Side-chain recognition in an antibody Fv designed against a DUF2171 protein

The starting design is an antibody Fv modelled against a DUF2171 domain-containing protein from Nitrobacter. Its heavy chain (HC) meets a mostly charged patch, while its light chain (LC) rests largely on smaller, less polar residues. Everything described here, structures and outcomes alike, is computed and may not hold in an experiment.

Target sequence: MSEIRERMKVVDKHGAEVGIVDEVEGDRIKLEQGSDNQHHYVDKQLVAEVAGSTVKLSVEAKEVKRR

Starting Fv: VH: QVQLPESGPRLVKPSETLSLTCSVSGESITTRRADWTWIRQHPGKGLEWIGNISRKGNAYYSPSLKTRLTISIDTSKNQFYLRLNSATAADTAVYYCARFSRLVVNPRRSTYAMDVWGQGTTVTVSS VL: DIVMTQSPLSLPVTPGEPASISCRSSQSLSVPGLWIYLDWYLQKPGQSPQLLIYLASNRASGVPDRFSGSGSGTYFTLKISRVEAEDVGVYYCMQDWQEPSTFGQGTKVEIK

In silico complex, binder last:
């Protein structure tokens, strides 16, 4: 799997924006603060593909926060 | 208003280190909305990305320059720096610093782009 | 490295007429959801570059609506609907799909 780095865009399985990588913390990805001024996290196990500056998840965006 | 003046020696001898400073005014260099970039333009030619340094201090370099290049940041002075070792005539160029900031199209669509540029400083590498 | 190829390299224009500049990348800059990692910059004579268009089609702050960008995949176009004298300069496309970011050769727009 290609290296995930800060400023990469994270999209769900349909291409909808989930967030932008702030940093990788162990087995999860910390996202930049959104409109709620909070950092949200994505489990690296949800990553389906890394291409260019984009991290594509295997699930829809709504499923990310319930984990 | 954000401004990014570049400064440093205008003449560098071959084999010596090319060193430049970008002074950031109008905002903190530690802002979470931006990273900081060096670009150069050779005489009569187009633009070349040199590298950038993230707000976290992580530097990213053009592969062609990586072995000679250091980009660093000093948050207390609100400045970031370019050091290019072992300069040659091929390094003669106008050097620009730029702000690589997050631009929002709508709440679900954003990206980073170089939205503010310095005025540029010419560096000549010559005996 | 992704090679960016602009056409034409020189574009003499008459004020009031439309102008079009193309940019081709050696590999795709697009992801599903129309995330297009292509920007346009303008360098007016004697000035630093300035951001014109980002994500292929979004005008940067202060850019007049006579400028529009389009395209996806490997082919992109910048259009000026009615050229004004202040639009002269060199236009660059740039990809931010992967490092190193790379620019096209530039298209010099000048009044004929």
């Amino acid at each position: 799997m290609s290296e995930i780095r800060e400023r990469m865009k994270v999209v769900d399985k349909h291409g909808a924006e989930v967030g932008i990588v702030d940093e990788v913390e162990g087995d999860r990805i910390k996202l930049e603060q959104g409109s709620d001024n909070q950092h949200h996290y994505v489990d690296k196990q949800l990553v389906a593909e890394v291409a260019g500056s984009t991290v594509k998840l295997s699930v829809e965006a709504k499923e990310v926060k319930r984990r | 208003q954000v401004q990014l003046p570049e400064s440093g020696p205008r003449l560098v001898k071959p084999s010596e280190t090319l060193s430049l400073t970008c002074s950031v005014s109008g905002e903190s260099i530690t802002t979470r909305r931006a990273d900081w970039t060096w670009i150069r333009q050779h005489p009569g030619k187009g633009l070349e990305w040199i590298g950038n340094i993230s707000r976290k201090g992580n530097a990213y370099y053009s592969p062609s320059l990586k072995t000679r290049l250091t980009i660093s940041i000093d948050t207390s002075k609100n400045q970031f720096y370019l050091r290019l070792n072992s300069a040659t005539a091929a390094d003669t160029a106008v050097y620009y610093c730029a702000r690589f900031s997050r631009l929002v199209v709508n709440p679900r669509r954003s990206t980073y782009a170089m939205d503010v540029w310095g005025q540029g400083t010419t560096v000549t590498v010559s005996s | 490295d992704i090679v960016m190829t602009q056409s034409p390299l020189s574009l003499p224009v008459t004020p009031g007429e439309p102008a079009s500049i193309s940019c081709r990348s050696s590999q795709s800059l697009s992801v599903p959801g129309l995330w297009i990692y292509l920007d346009w910059y303008l360098q007016k004579p004697g000035q630093s570059p300035q951001l014109l268009i980002y994500l292929a089609s979004n005008r940067a702050s202060g850019v007049p609506d006579r400028f529009s960008g389009s395209g996806s995949g490997t082919y992109f176009t910048l259009k000026i609907s009615r050229v004004e004298a202040e639009d002269v300069g060199v236009y660059y496309c740039m990809q931010d799909w992967q490092e190193p970011s790379t620019f096209g050769q530039g298209t010099k727009v000048e009044i004929k």

Numbering is sequential along each chain, and residues without an HC or LC label belong to the target. HC S54, HC N58 and HC Y60 hydrogen-bond to target E6. Salt bridges join HC D35 to R7, HC R55 and HC K56 to D22, HC R102 to E17 and E32, and LC E99 to R5. LC W35 lies across K9, V11 and E17, and LC W97 covers A51 and G52. Each round is compared with the template, the best design so far.

Round 1 makes HC R108->T + LC W35->Y, and predicted affinity decreases. HC R108 only grazes target E17, whereas LC W35 offers a broad ring and a hydrogen bond to the G15 backbone. The variant has no reliable pose, so the tryptophan is only the likelier source of the loss.

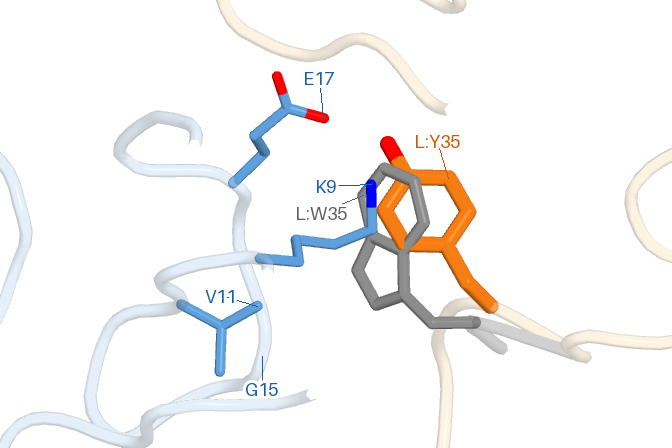
LC W35->Y, overlaid on the template's pose near target K9, V11, G15 and E17, with the old side chain gray, the new one orange and the target blue. Dashes in these pictures mark polar contacts in a single prediction; the text counts only contacts that most of the models share.

In round 2, HC K56->Y + LC V31->F ranks worse. The tyrosine trades a salt bridge with target D22 for a hydrogen bond and packing. The phenylalanine extends its position's reach from T54 to V11 and target K56, while HC D35 comes close to the like-charged E6. The added surface perhaps cannot offset the poorer charge matching.

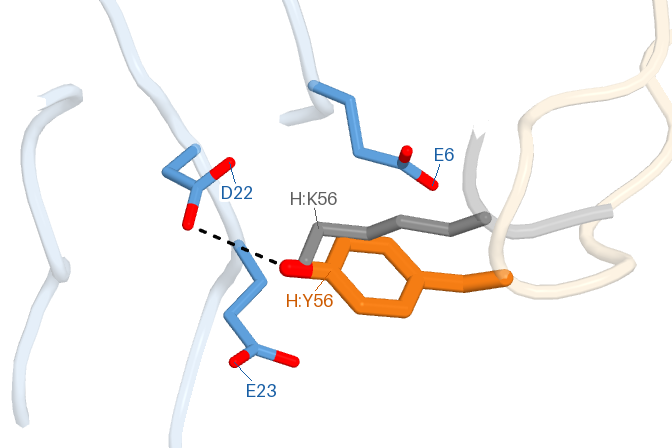
HC K56->Y beside target E6, D22 and E23.

Round 3, HC K56->H + HC Y112->Q + LC W35->S, lowers predicted affinity sharply, and its placement is uncertain. Histidine is usually neutral and a poor substitute for lysine opposite target D22. The other swaps remove the rings lying against R7 and against K9, V11 and E17. Any of these losses could contribute.

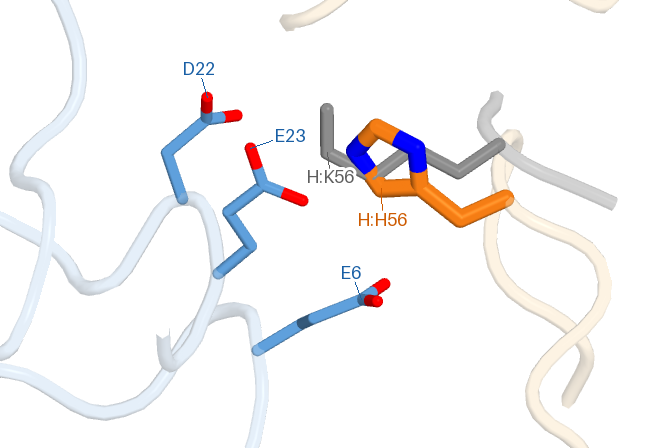
HC K56->H near target E6, D22 and E23.

HC R55->I + HC Y60->F, in round 4, is predicted to destabilize the complex greatly. No dependable pose emerges, but isoleucine cannot form the arginine's salt bridge with target D22. Phenylalanine keeps the kind of ring that rests on R5 and E6, yet lacks a hydroxyl to bond with E6.

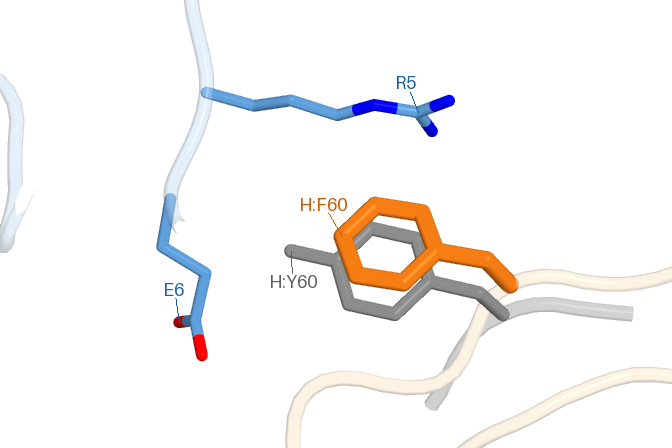
HC Y60->F beside target R5 and E6.

With LC W97->F in round 5, predicted affinity increases, and the swap enters the template. Both rings cover target A51 and G52, and the backbone hydrogen bonds to S53 persist. The contacts do not explain the gain, though the smaller ring may fit these small residues more comfortably.

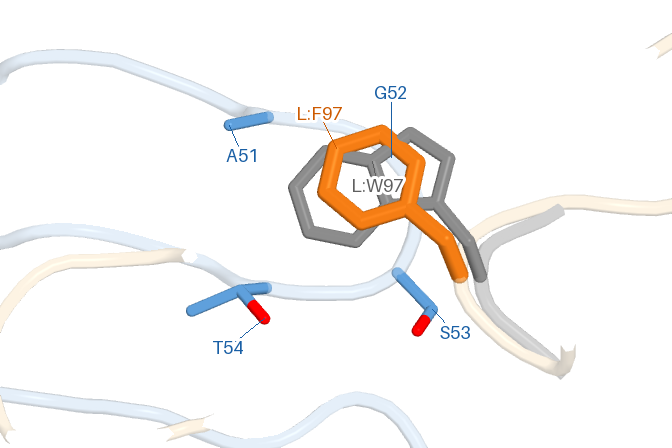
LC W97->F beside target A51, G52, S53 and T54.

Round 6 applies HC R108->T + LC W35->Y to the new template, and it ranks worse. The threonine, like the arginine, only brushes target E17. The tyrosine lies on K9, V11 and T54 and bonds to E17, but the bond to the G15 backbone is gone. Elsewhere, HC Y112 loses its I20 contact and E32 bond, LC F97 loses a bond to S53, and HC D35 approaches E6. New bonds from HC R32 to Q33 and HC T111 to K9 apparently do not compensate.

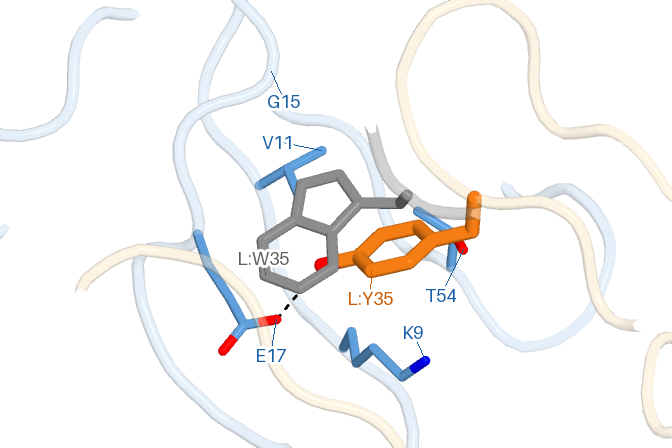
LC W35->Y among target K9, V11, G15, E17 and T54.

In round 7, HC K56->L + LC E99->Y is predicted to bind much more weakly. The lysine engages both the charge and the backbone of target D22, and the glutamate pairs with R5. Neither replacement is charged, which may explain the drop, although the variant cannot be placed with confidence.

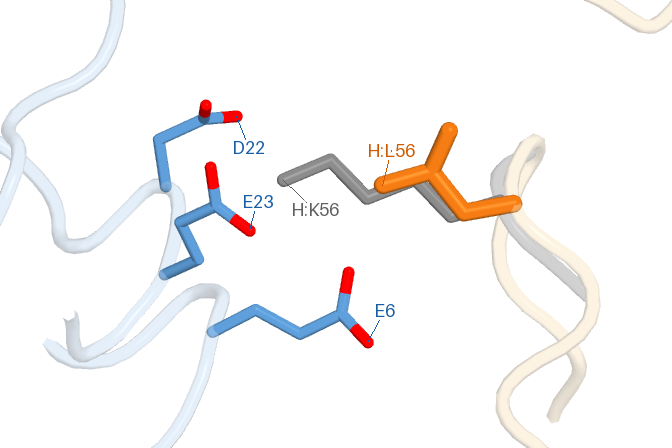
HC K56->L, overlaid on the template's pose near target E6, D22 and E23.

Round 8 brings HC S54->T + HC S110->D, which ranks far worse and has no trustworthy pose. HC S54 bonds to target E6, and threonine adds a methyl group there. HC S110 bonds to K9 and E17 through backbone hydrogen bonds, with a further bond to E17. Aspartate would put a negative charge beside that glutamate, a plausible source of repulsion.

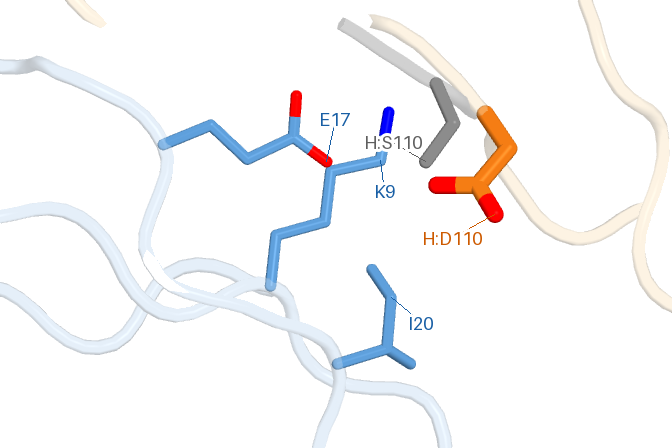
HC S110->D near target K9, E17 and I20.

For HC R109->L + LC P32->L in round 9, predicted affinity is higher, and both swaps are carried forward. HC position 109 stays marginal to target E17. LC L32 settles against target K56, which the proline scarcely reaches. LC L34 gains contact with G15 and HC R32 bonds to Q33, while HC Y112 leaves I20. Closer packing of the LC loop may help, but neither swap is tested alone.

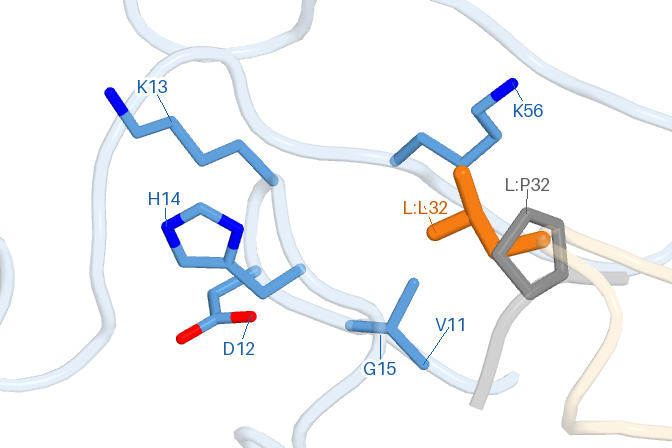
LC P32->L beside target V11, D12, K13, H14, G15 and K56.

Round 10, LC L34->N + LC W35->R, brings a large decrease in predicted affinity. The pose is unresolved, but both swaps put polar groups where hydrophobic side chains cover target G15, K9 and V11. Arginine could in principle pair with E17, yet it would also sit near the positive K9.

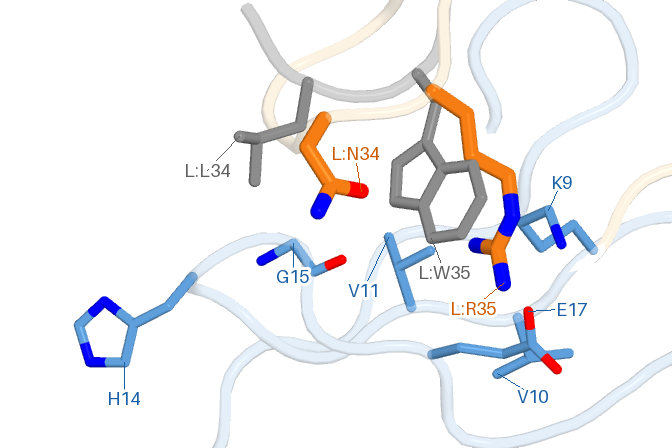
LC L34->N + LC W35->R, overlaid on the template's pose near target K9, V10, V11, H14, G15 and E17.

LC W35->R + LC F97->A ranks far worse in round 11, again without a credible placement. Besides removing the ring over target K9 and V11, it leaves just a methyl group to cover A51 and G52. Losing both aromatic surfaces probably leaves the LC too little to rest on.

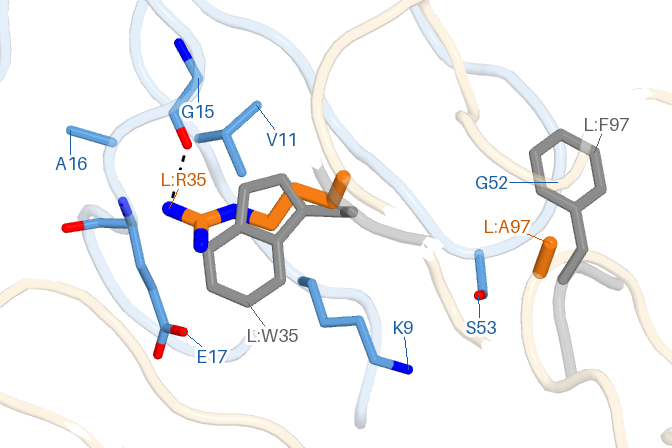
LC W35->R + LC F97->A near target K9, V11, G15, A16, E17, G52 and S53.

Round 12 combines HC R32->I + HC M114->L + LC Q98->E, and predicted affinity is about the same, so the template stays. The isoleucine gives up a hydrogen bond and most contact with target Q33. HC position 114 has no lasting target contact with either residue, and LC position 98 only skims G52 and S53. These sites appear tolerant.

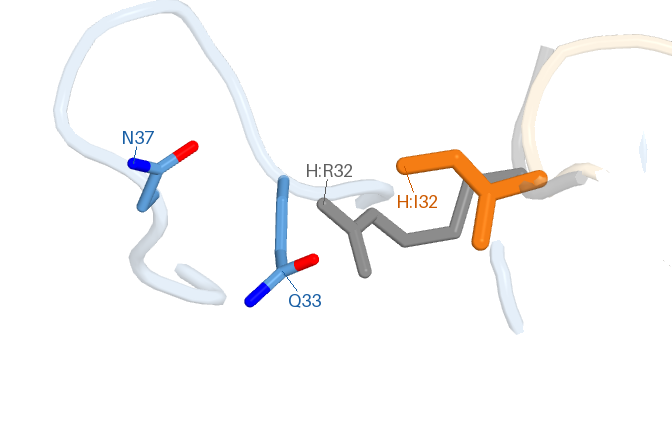
HC R32->I near target Q33 and N37.

In round 13, HC D35->S + HC L109->A + LC L34->V is predicted to stabilize the complex and becomes the template. The serine keeps contact with target R7 without the salt bridge, and HC N52 now bonds to that arginine. The alanine remains peripheral to E17, and the valine loosens its contact with G15 as LC L32 moves in. The HC R55 bridge to D22 and one HC S110 bond to E17 disappear, so neither seems essential. Removing an acid that can stray near E6 may help, though the swaps cannot be credited separately.

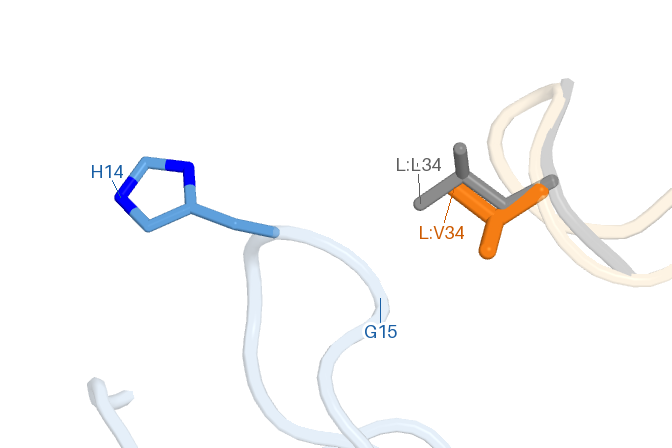
LC L34->V beside target H14 and G15.

LC L32->S, in round 14, ranks about level with the template and is not kept. The leucine rests against target G15 and K56, whereas serine only grazes them and V11. This packing seems to add little here, which cautions against crediting the leucine for the gain in round 9.

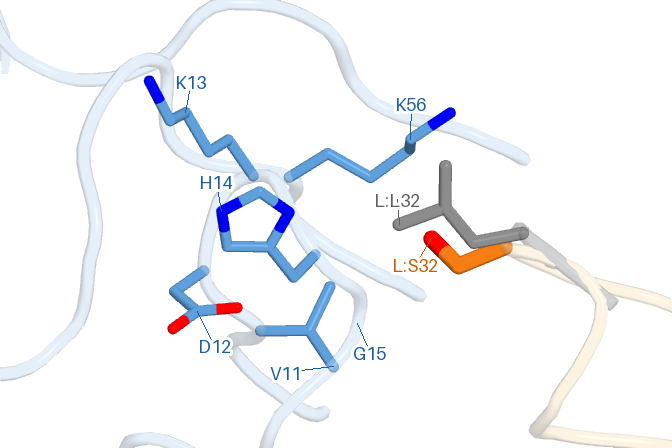
LC L32->S beside target V11, D12, K13, H14, G15 and K56.

Round 15 makes HC S54->N + HC Y60->P + LC W35->A, and predicted affinity is far lower. Asparagine preserves a bond to target E6, but proline loses the tyrosine's hold on R5 and E6. Alanine retains only the K9 contact. HC N58 also releases E6, HC S35 leaves R7, and HC K56 gains a bridge to E23 while losing its bond to the D22 backbone. The missing rings are the likeliest cause.

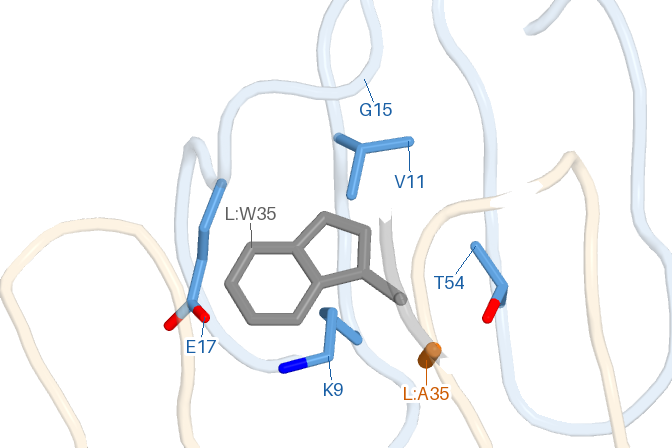
LC W35->A near target K9, V11, G15, E17 and T54.

HC R33->S + HC N52->D + LC Y37->G, in round 16, is predicted to bind far more weakly. The serine bonds to target E32 in place of the Q33 backbone, and the aspartate turns a hydrogen bond with R7 into a salt bridge. Glycine loses the bond to T54, while LC W35 slips off V11, LC V31 off target K56 and HC S35 off R7. Removing the tyrosine may unsettle the LC loop, and the new bridge does not rescue the variant.

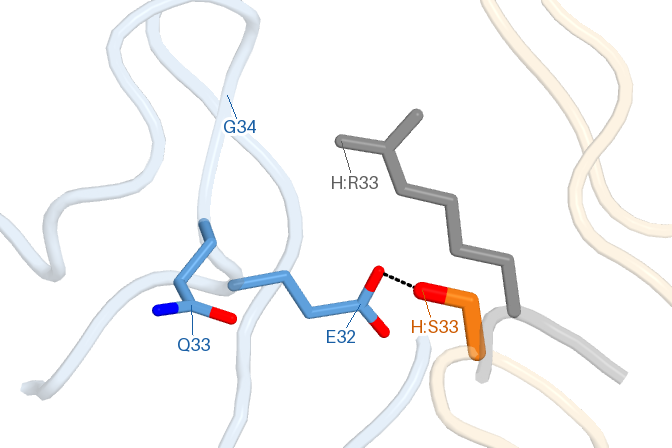
HC R33->S near target E32, Q33 and G34.

The best design is the template from round 13, carrying HC D35->S + HC R109->A + LC P32->L + LC L34->V + LC W97->F. It ranks far better than the start, and its interface is predicted with confidence.

Final Fv: VH: QVQLPESGPRLVKPSETLSLTCSVSGESITTRRASWTWIRQHPGKGLEWIGNISRKGNAYYSPSLKTRLTISIDTSKNQFYLRLNSATAADTAVYYCARFSRLVVNPRASTYAMDVWGQGTTVTVSS VL: DIVMTQSPLSLPVTPGEPASISCRSSQSLSVLGVWIYLDWYLQKPGQSPQLLIYLASNRASGVPDRFSGSGSGTYFTLKISRVEAEDVGVYYCMQDFQEPSTFGQGTKVEIK

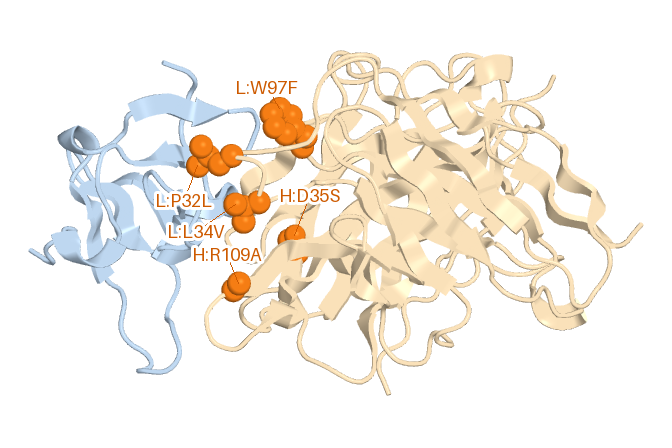
The final complex, with the target pale blue, the Fv pale orange and side chains that differ from the start as orange spheres.

The predictions favor aromatic cover combined with well-placed polar groups. That means tryptophan at LC 35 over target K9 and V11, bonding to the G15 backbone, and phenylalanine at LC 97 over A51 and G52. It also means tyrosines at HC 60 for R5 and E6, HC 112 for R7, I20 and E32, and LC 37 for T54. The favored designs keep HC K56 opposite D22, HC R102 opposite E17 and E32, and LC E99 opposite R5, while neutral HC S35 and HC N52 suffice for R7. HC 32, HC 109 and LC 32 appear flexible in what they accept. Though the evidence comes mostly from combined swaps, the predictions argue against replacing LC W35 or HC Y60, stripping the other rings, neutralizing HC K56, or placing an acid beside target E17.